Student: The target is the BclA C-terminal domain-containing protein from Clostridium.

Target sequence: MSNEMCNECNHCITSREAELSSPQLQNVFAGNPLYLGLAIVGGQGPSIIYDVTGNLFLNRGLYLVSYSTSAVWTTTPYGTNEAIIGLTLNNVLLADSVSQVEIPPQTTDVGPVPFKLNLAKTILVRVTSNYSRLKLVNESNQVMGFVNTVLTLVKLD

Starting minibinder: MKELEELKKELKEIQKKKEKYKGNKKKINEVADIAERLIGAMLELKVEIQSLPVSSEAGHKKKHEQMDQVNDTFVEALNLLDELKAQ

The two are predicted to dock like this:
């Protein structure tokens, strides 16, 4: 067999421990994932796979997963009085990962009311299928701004 | 997205005969090539998402759904690659 690397290896960074972050403001529509940039990697093996486009895949195992972000006002913040964020694994919301905060009422009379509110959660995630996709998702019913987003993962087993 | 359909067809043809192709270096390389071309499709989608106006909620939703479809096919390719490499 040649020493030529598998093509996915050339476009993916693999690790056992990772920190992903996006400090800049991002406006995320309801149901869409937040963007996360790779910041720190650690350990050996193909447990955590971060591809060149920002997608995150986990192989089978038990992971400690922690996130933190700040929800902020955006240009059209109508809808519910809550900012909600959660983790999805293969597009299935992990109920224990959900964090939510009340936001100031946003009315059409006054317009947007500024806010900056922290959302954070730490959970254990049992991944039972290799290459499971993990996303941090705006679970609010409306578009939301997010700043200072960090996601940390450690494979425990 | 036309390329995704072509890649899915190529992958399906190999997957139909996966037991026959176990250990076949040529077919393993073909699946690895499909995976790389899927990464190319992901890169194209990332650029398209970055180019969408912030006011285009429907456009963003559509492109993220397309990214999900490409990601699904990529996972199929990676799993097939693992199966072909296994004893």
């Amino acid at each position: 067999m040649s020493n030529e690397m598998c093509n996915e290896c050339n476009h993916c960074i693999t690790s056992r421990e990772a920190e992903l972050s996006s400090p800049q403001l991002q406006n995320v529509f309801a149901g869409n994932p937040l963007y996360l940039g790779l910041a720190i990697v650690g350990g050996q093996g193909p447990s955590i796979i971060y591809d060149v486009t920002g997608n995150l895949f986990l192989n089978r195992g038990l992971y400690l997963v922690s996130y933190s972000t700040s929800a902020v006002w955006t240009t059209t913040p109508y809808g519910t009085n809550e900012a909600i964020i959660g983790l999805t694994l293969n597009n299935v919301l992990l109920a224990d990962s959900v964090s939510q905060v009340e936001i100031p009422p946003q009315t059409t009379d006054v317009g947007p009311v500024p806010f900056k509110l922290n959302l954070a959660k730490t959970i254990l995630v049992r991944v039972t299928s290799n290459y499971s996709r993990l996303k941090l998702v705006n679970e609010s019913n409306q578009v939301m701004g997010f700043v200072n987003t960090v996601l940390t993962l450690v494979k425990l087993d | 997205m036309k390329e995704l359909e072509e890649l899915k067809k190529e992958l399906k043809e190999i997957q139909k005969k996966k037991e026959k192709y176990k250990g076949n270096k040529k077919k393993i390389n073909e699946v690895a090539d499909i995976a790389e071309r899927l990464i190319g499709a992901m890169l194209e989608l990332k650029v398209e998402i970055q180019s969408l106006p912030v006011s285009s909620e429907a456009g963003h939703k559509k492109k993220h759904e397309q990214m999900d479809q490409v990601n699904d096919t990529f996972v199929e390719a990676l799993n097939l690659l693992d199966e072909l490499k296994a004893q």

Tutor: All structures and binding effects here are computed predictions, and none has been measured.

Student: What does D33K/L43I do in the binder's second helix? D33 has no stable target contact, while L43 rests against the target's V52 and T53.

Tutor: It is expected to help, and this mutant becomes the working design. I43 keeps the same partners, and K33 makes no lasting contact. The binder's K46 gains the target's Y35, while its D68 and D72 lose a backbone hydrogen bond and a salt bridge, respectively, to target R133. These contacts don't explain the gain.

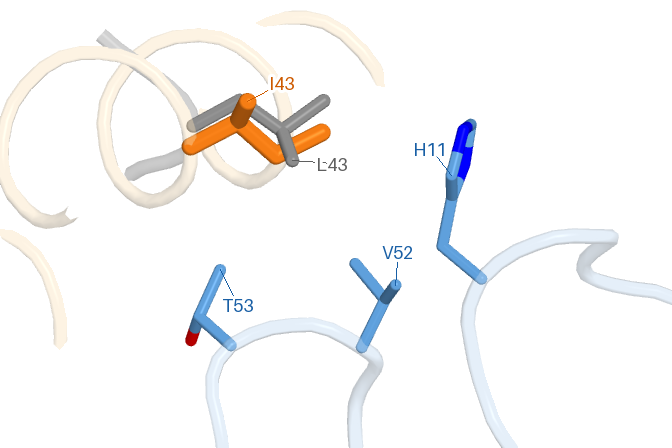
L43I near target H11, V52 and T53, with the old side chain gray, the new one orange and target residues blue. Here and below, any dashes link polar atoms that lie close in one sampled model; the text counts only contacts that most of the models share.

Student: And E36V? The binder's E36 has no regular partner on the target.

Tutor: The model makes this mutant less likely to bind. V36 finds no partner either, so the cause may lie within the binder: valine suits helices less well than glutamate.

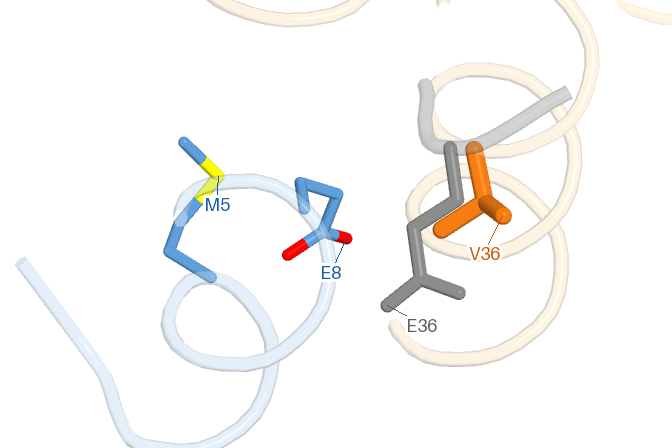
E36V with target M5 and E8.

Student: What about I43V/E57R? I43 touches target V52 and T53, and E57, in the third helix, lies against target F29.

Tutor: This pair is expected to hurt badly. The shorter V43 keeps T53 but loses V52, while R57 still meets F29. Reduced packing or the charge reversal could be responsible.

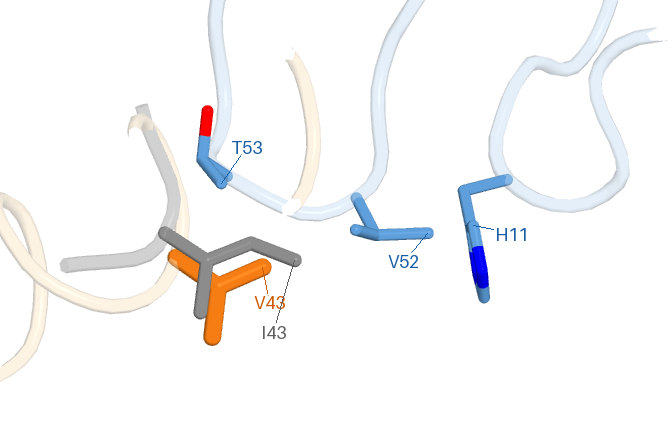
I43V beside target H11, V52 and T53.

Student: How does I39S/D68N fare? I39 contacts target H11, and D68 forms salt bridges with target R133 and K135.

Tutor: Binding becomes much less likely, by the model. S39 leaves H11, and the neutral N68 only grazes the basic pair. Binder M42 also loses target T53, though binder V54 picks up target N27. Losing both hydrophobic packing and charge pairing plausibly explains it.

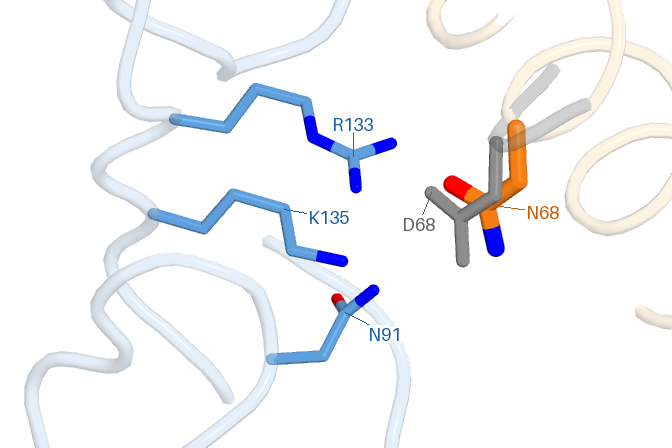
D68N with target N91, R133 and K135.

Student: Take N71R/K85R. N71 hydrogen-bonds to target N55 and sits against F57 and R133; K85 just brushes the target's N-terminal residues.

Tutor: The prediction is that it hurts greatly, and no reliable pose emerges. A long, positive arginine at 71 may crowd the site and repel R133, though K85R could contribute.

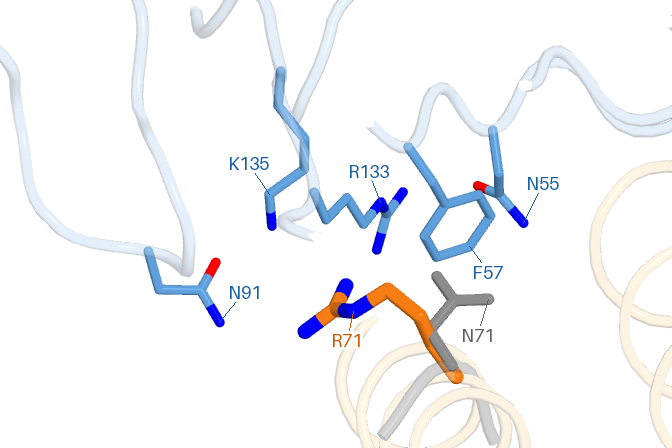
N71R overlaid on the earlier design's pose, with target N55, F57, R133 and K135.

Student: What happens with H64N? That histidine leans on N32 and P33 in a target loop.

Tutor: This mutant is more likely to bind, by the model, and becomes the working design. N64 hydrogen-bonds to N32 and still touches P33. The pose shifts: binder K46 forms a salt bridge with target D51, V47 meets T53, and I43 trades V52 for H11, while binder I39 and M42 lose their contacts. The smaller amide may permit a better overall seating.

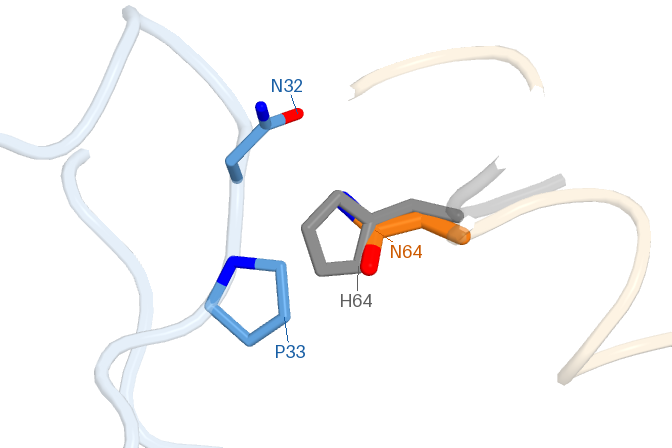
H64N beside target N32 and P33.

Student: And K61P/V75I? K61 skims target N32, while V75 nestles against target F57 and Y131.

Tutor: It is expected to hurt severely. I75 keeps both aromatic partners, and P61 touches target F29. Proline lacks the backbone NH that a helix needs, making it my main suspect, but I75 isn't assessed alone.

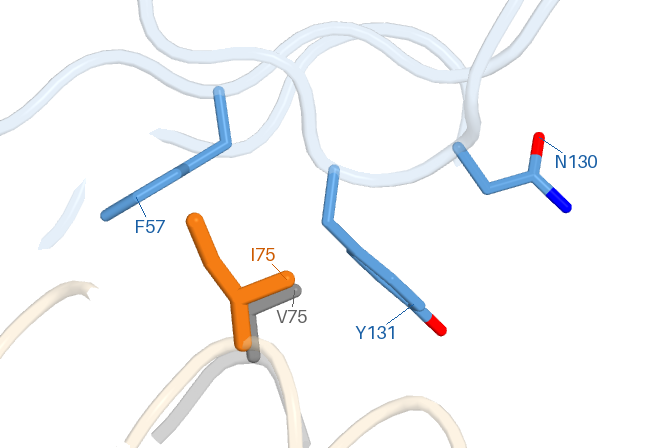
V75I with target F57, N130 and Y131.

Student: What about Q50D/L78M? Q50 contacts target T53, and L78 contacts target Y131.

Tutor: The pair is expected to help, so both substitutions join the working design. Each keeps its partner, while binder K46 loses T53 and N64 loses P33. Flexible methionine might fit the tyrosine ring better, but the contacts show no clear cause.

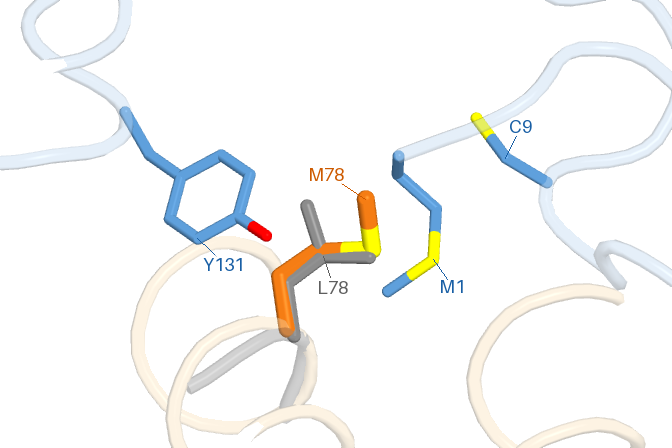
L78M with target M1, C9 and Y131.

Student: How about G40L/M78D? G40 has no stable target contact, and M78 lies against Y131.

Tutor: By the model, this mutant is far less likely to bind, and its placement is too uncertain to read contacts. Aspartate probably suits that aromatic surface poorly, and leucine may not fit where glycine sits.

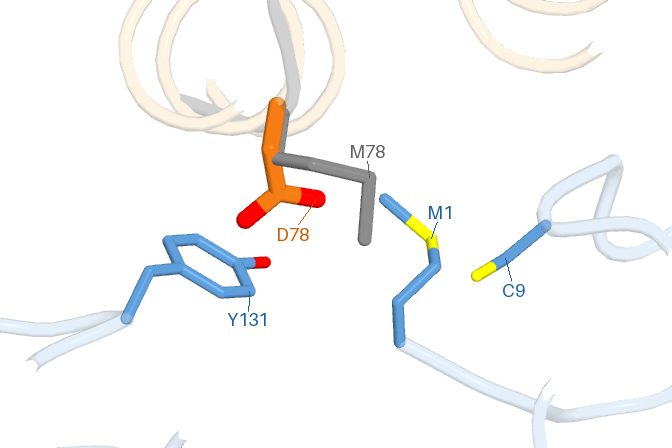
M78D overlaid on the earlier design's pose, with target M1, C9 and Y131.

Student: What does N64H/D68E do? N64 hydrogen-bonds to target N32, and D68 pairs with R133 and K135.

Tutor: Little change is expected, so the working design stays. H64 returns to packing against N32 and P33. E68 keeps both salt bridges and adds a hydrogen bond to target N91. That might offset losing the asparagine, or position 64 may matter less in this background.

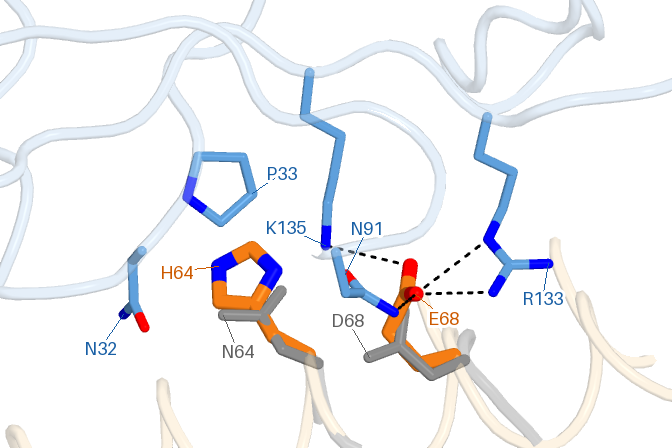
N64H/D68E with target N32, P33, N91, R133 and K135.

Student: And E36K/F74W? E36 has no steady partner, while F74 sits against target C9 and F57.

Tutor: The model finds it about equally likely to bind, and it isn't adopted. W74 keeps F57 and exchanges C9 for Y131. K36 grazes target N7 and E8, and binder L81 and K85 also reach E8. A larger aromatic ring seems tolerated at 74.

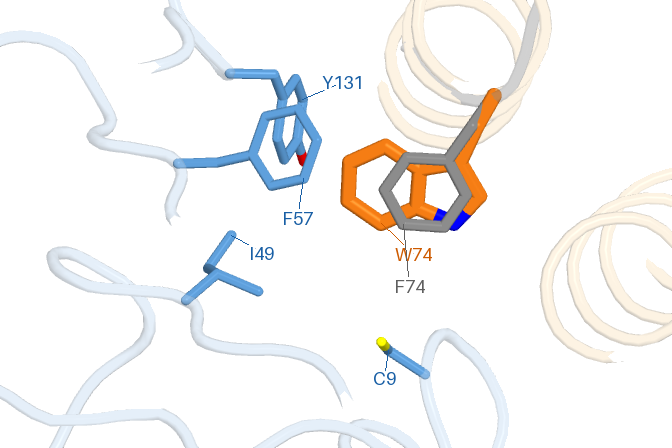
F74W with target C9, I49, F57 and Y131.

Student: What about E57R/F74S? E57 touches target F29, and F74 touches C9 and F57.

Tutor: This one is expected to hurt. R57 stays on F29, but the small S74 has no lasting contact. The missing ring is a plausible cause, although the charge reversal may share the blame.

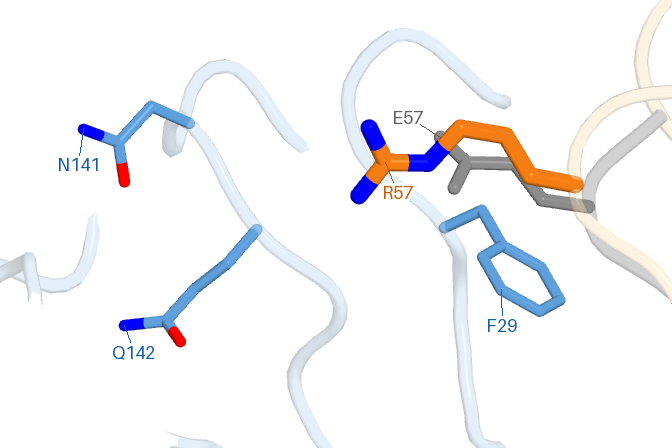
E57R with target F29, N141 and Q142.

Student: How does V47L/F74I fare? V47 rests on target T53, and F74 on C9 and F57.

Tutor: Binding is less likely, by the model. L47 adds target V52 and binder K46 regains T53, but I74 loses both partners and binder M67 leaves target N55. This suggests that being hydrophobic isn't enough at 74, where reach and a flat ring may matter.

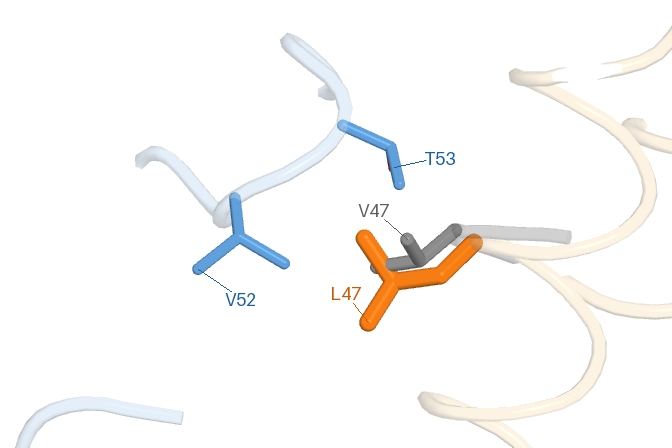
V47L beside target V52 and T53.

Student: And E57K/F74N, replacing the glutamate on target F29 and the ring on C9 and F57?

Tutor: That is expected to hurt a great deal. K57 still meets F29, but N74 holds no steady contact. The pose shifts, with binder D50 leaving T53 and M67 leaving N55. The ring may help anchor the pose, though a positive charge at 57 again complicates the reading.

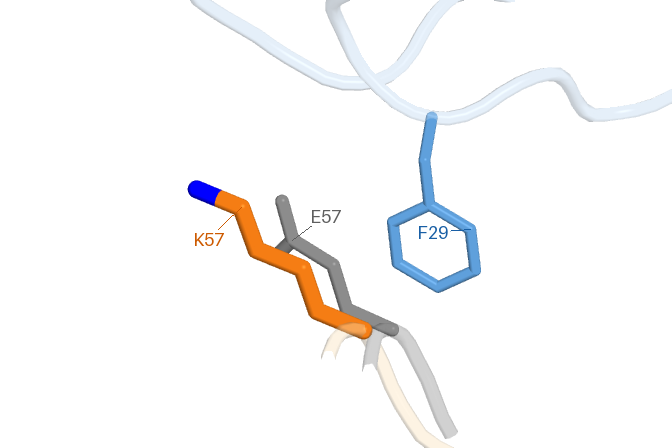
E57K beside target F29.

Student: What about I39V/D50Q? I39 now only brushes target E8, and D50 contacts T53.

Tutor: It is expected to make essentially no difference and isn't kept. V39 has no stable contact, Q50 just grazes T53, and binder K46 regains that threonine. This hints that M78 matters more than D50 in the earlier gain, without isolating it.

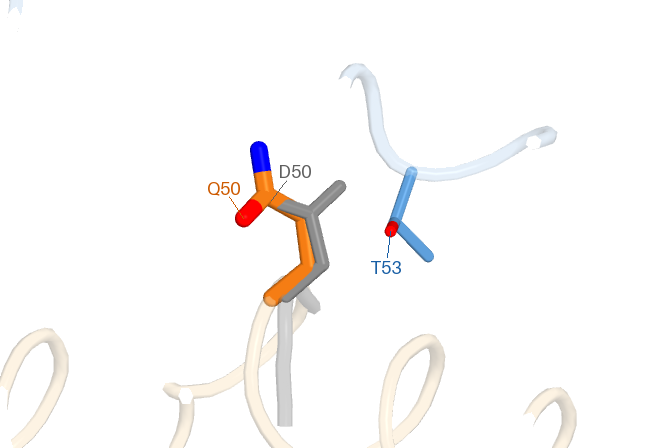
D50Q beside target T53.

Student: Which design comes out best?

Tutor: The one carrying D33K/L43I/Q50D/H64N/L78M. By the model it is far more likely to bind than the starting design, and its interface is predicted with confidence.

Final sequence: MKELEELKKELKEIQKKKEKYKGNKKKINEVAKIAERLIGAMIELKVEIDSLPVSSEAGHKKKNEQMDQVNDTFVEAMNLLDELKAQ

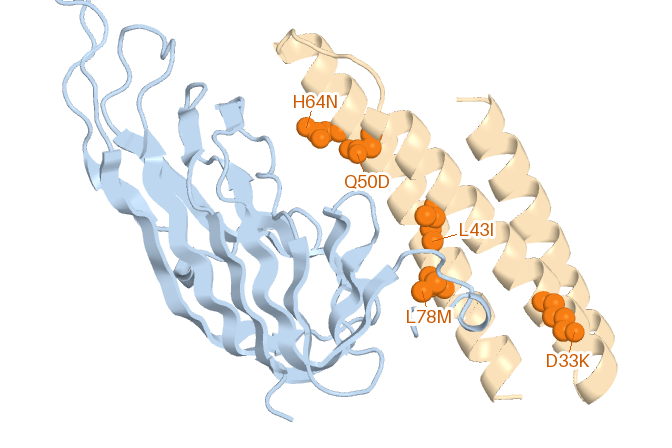
The final complex, with the target pale blue, the binder pale orange and side chains that differ from the start as orange spheres.

Student: So what does this target want from a binder?

Tutor: The predictions favor a third helix that covers the target's F57 and Y131 with an aromatic ring at binder position 74 and hydrophobic side chains such as V75 and M78. Binder N79 and D82 also meet Y131, the latter through a hydrogen bond.

Polar partners lie alongside: an acid at 68 for target R133 and K135, N71 for target N55, and a small amide at 64 for target N32. Binder E57 and H60 rest on target F29. From the second helix, I43 meets target C9, K46 pairs with D51, and V47 and D50 contact T53.

The predictions disfavor valine at 36. Judging from paired substitutions, and so less certainly, they also argue against losing the ring at 74, neutralizing 68, or introducing a positive charge at 57, arginine at 71, aspartate at 78 or proline within the third helix.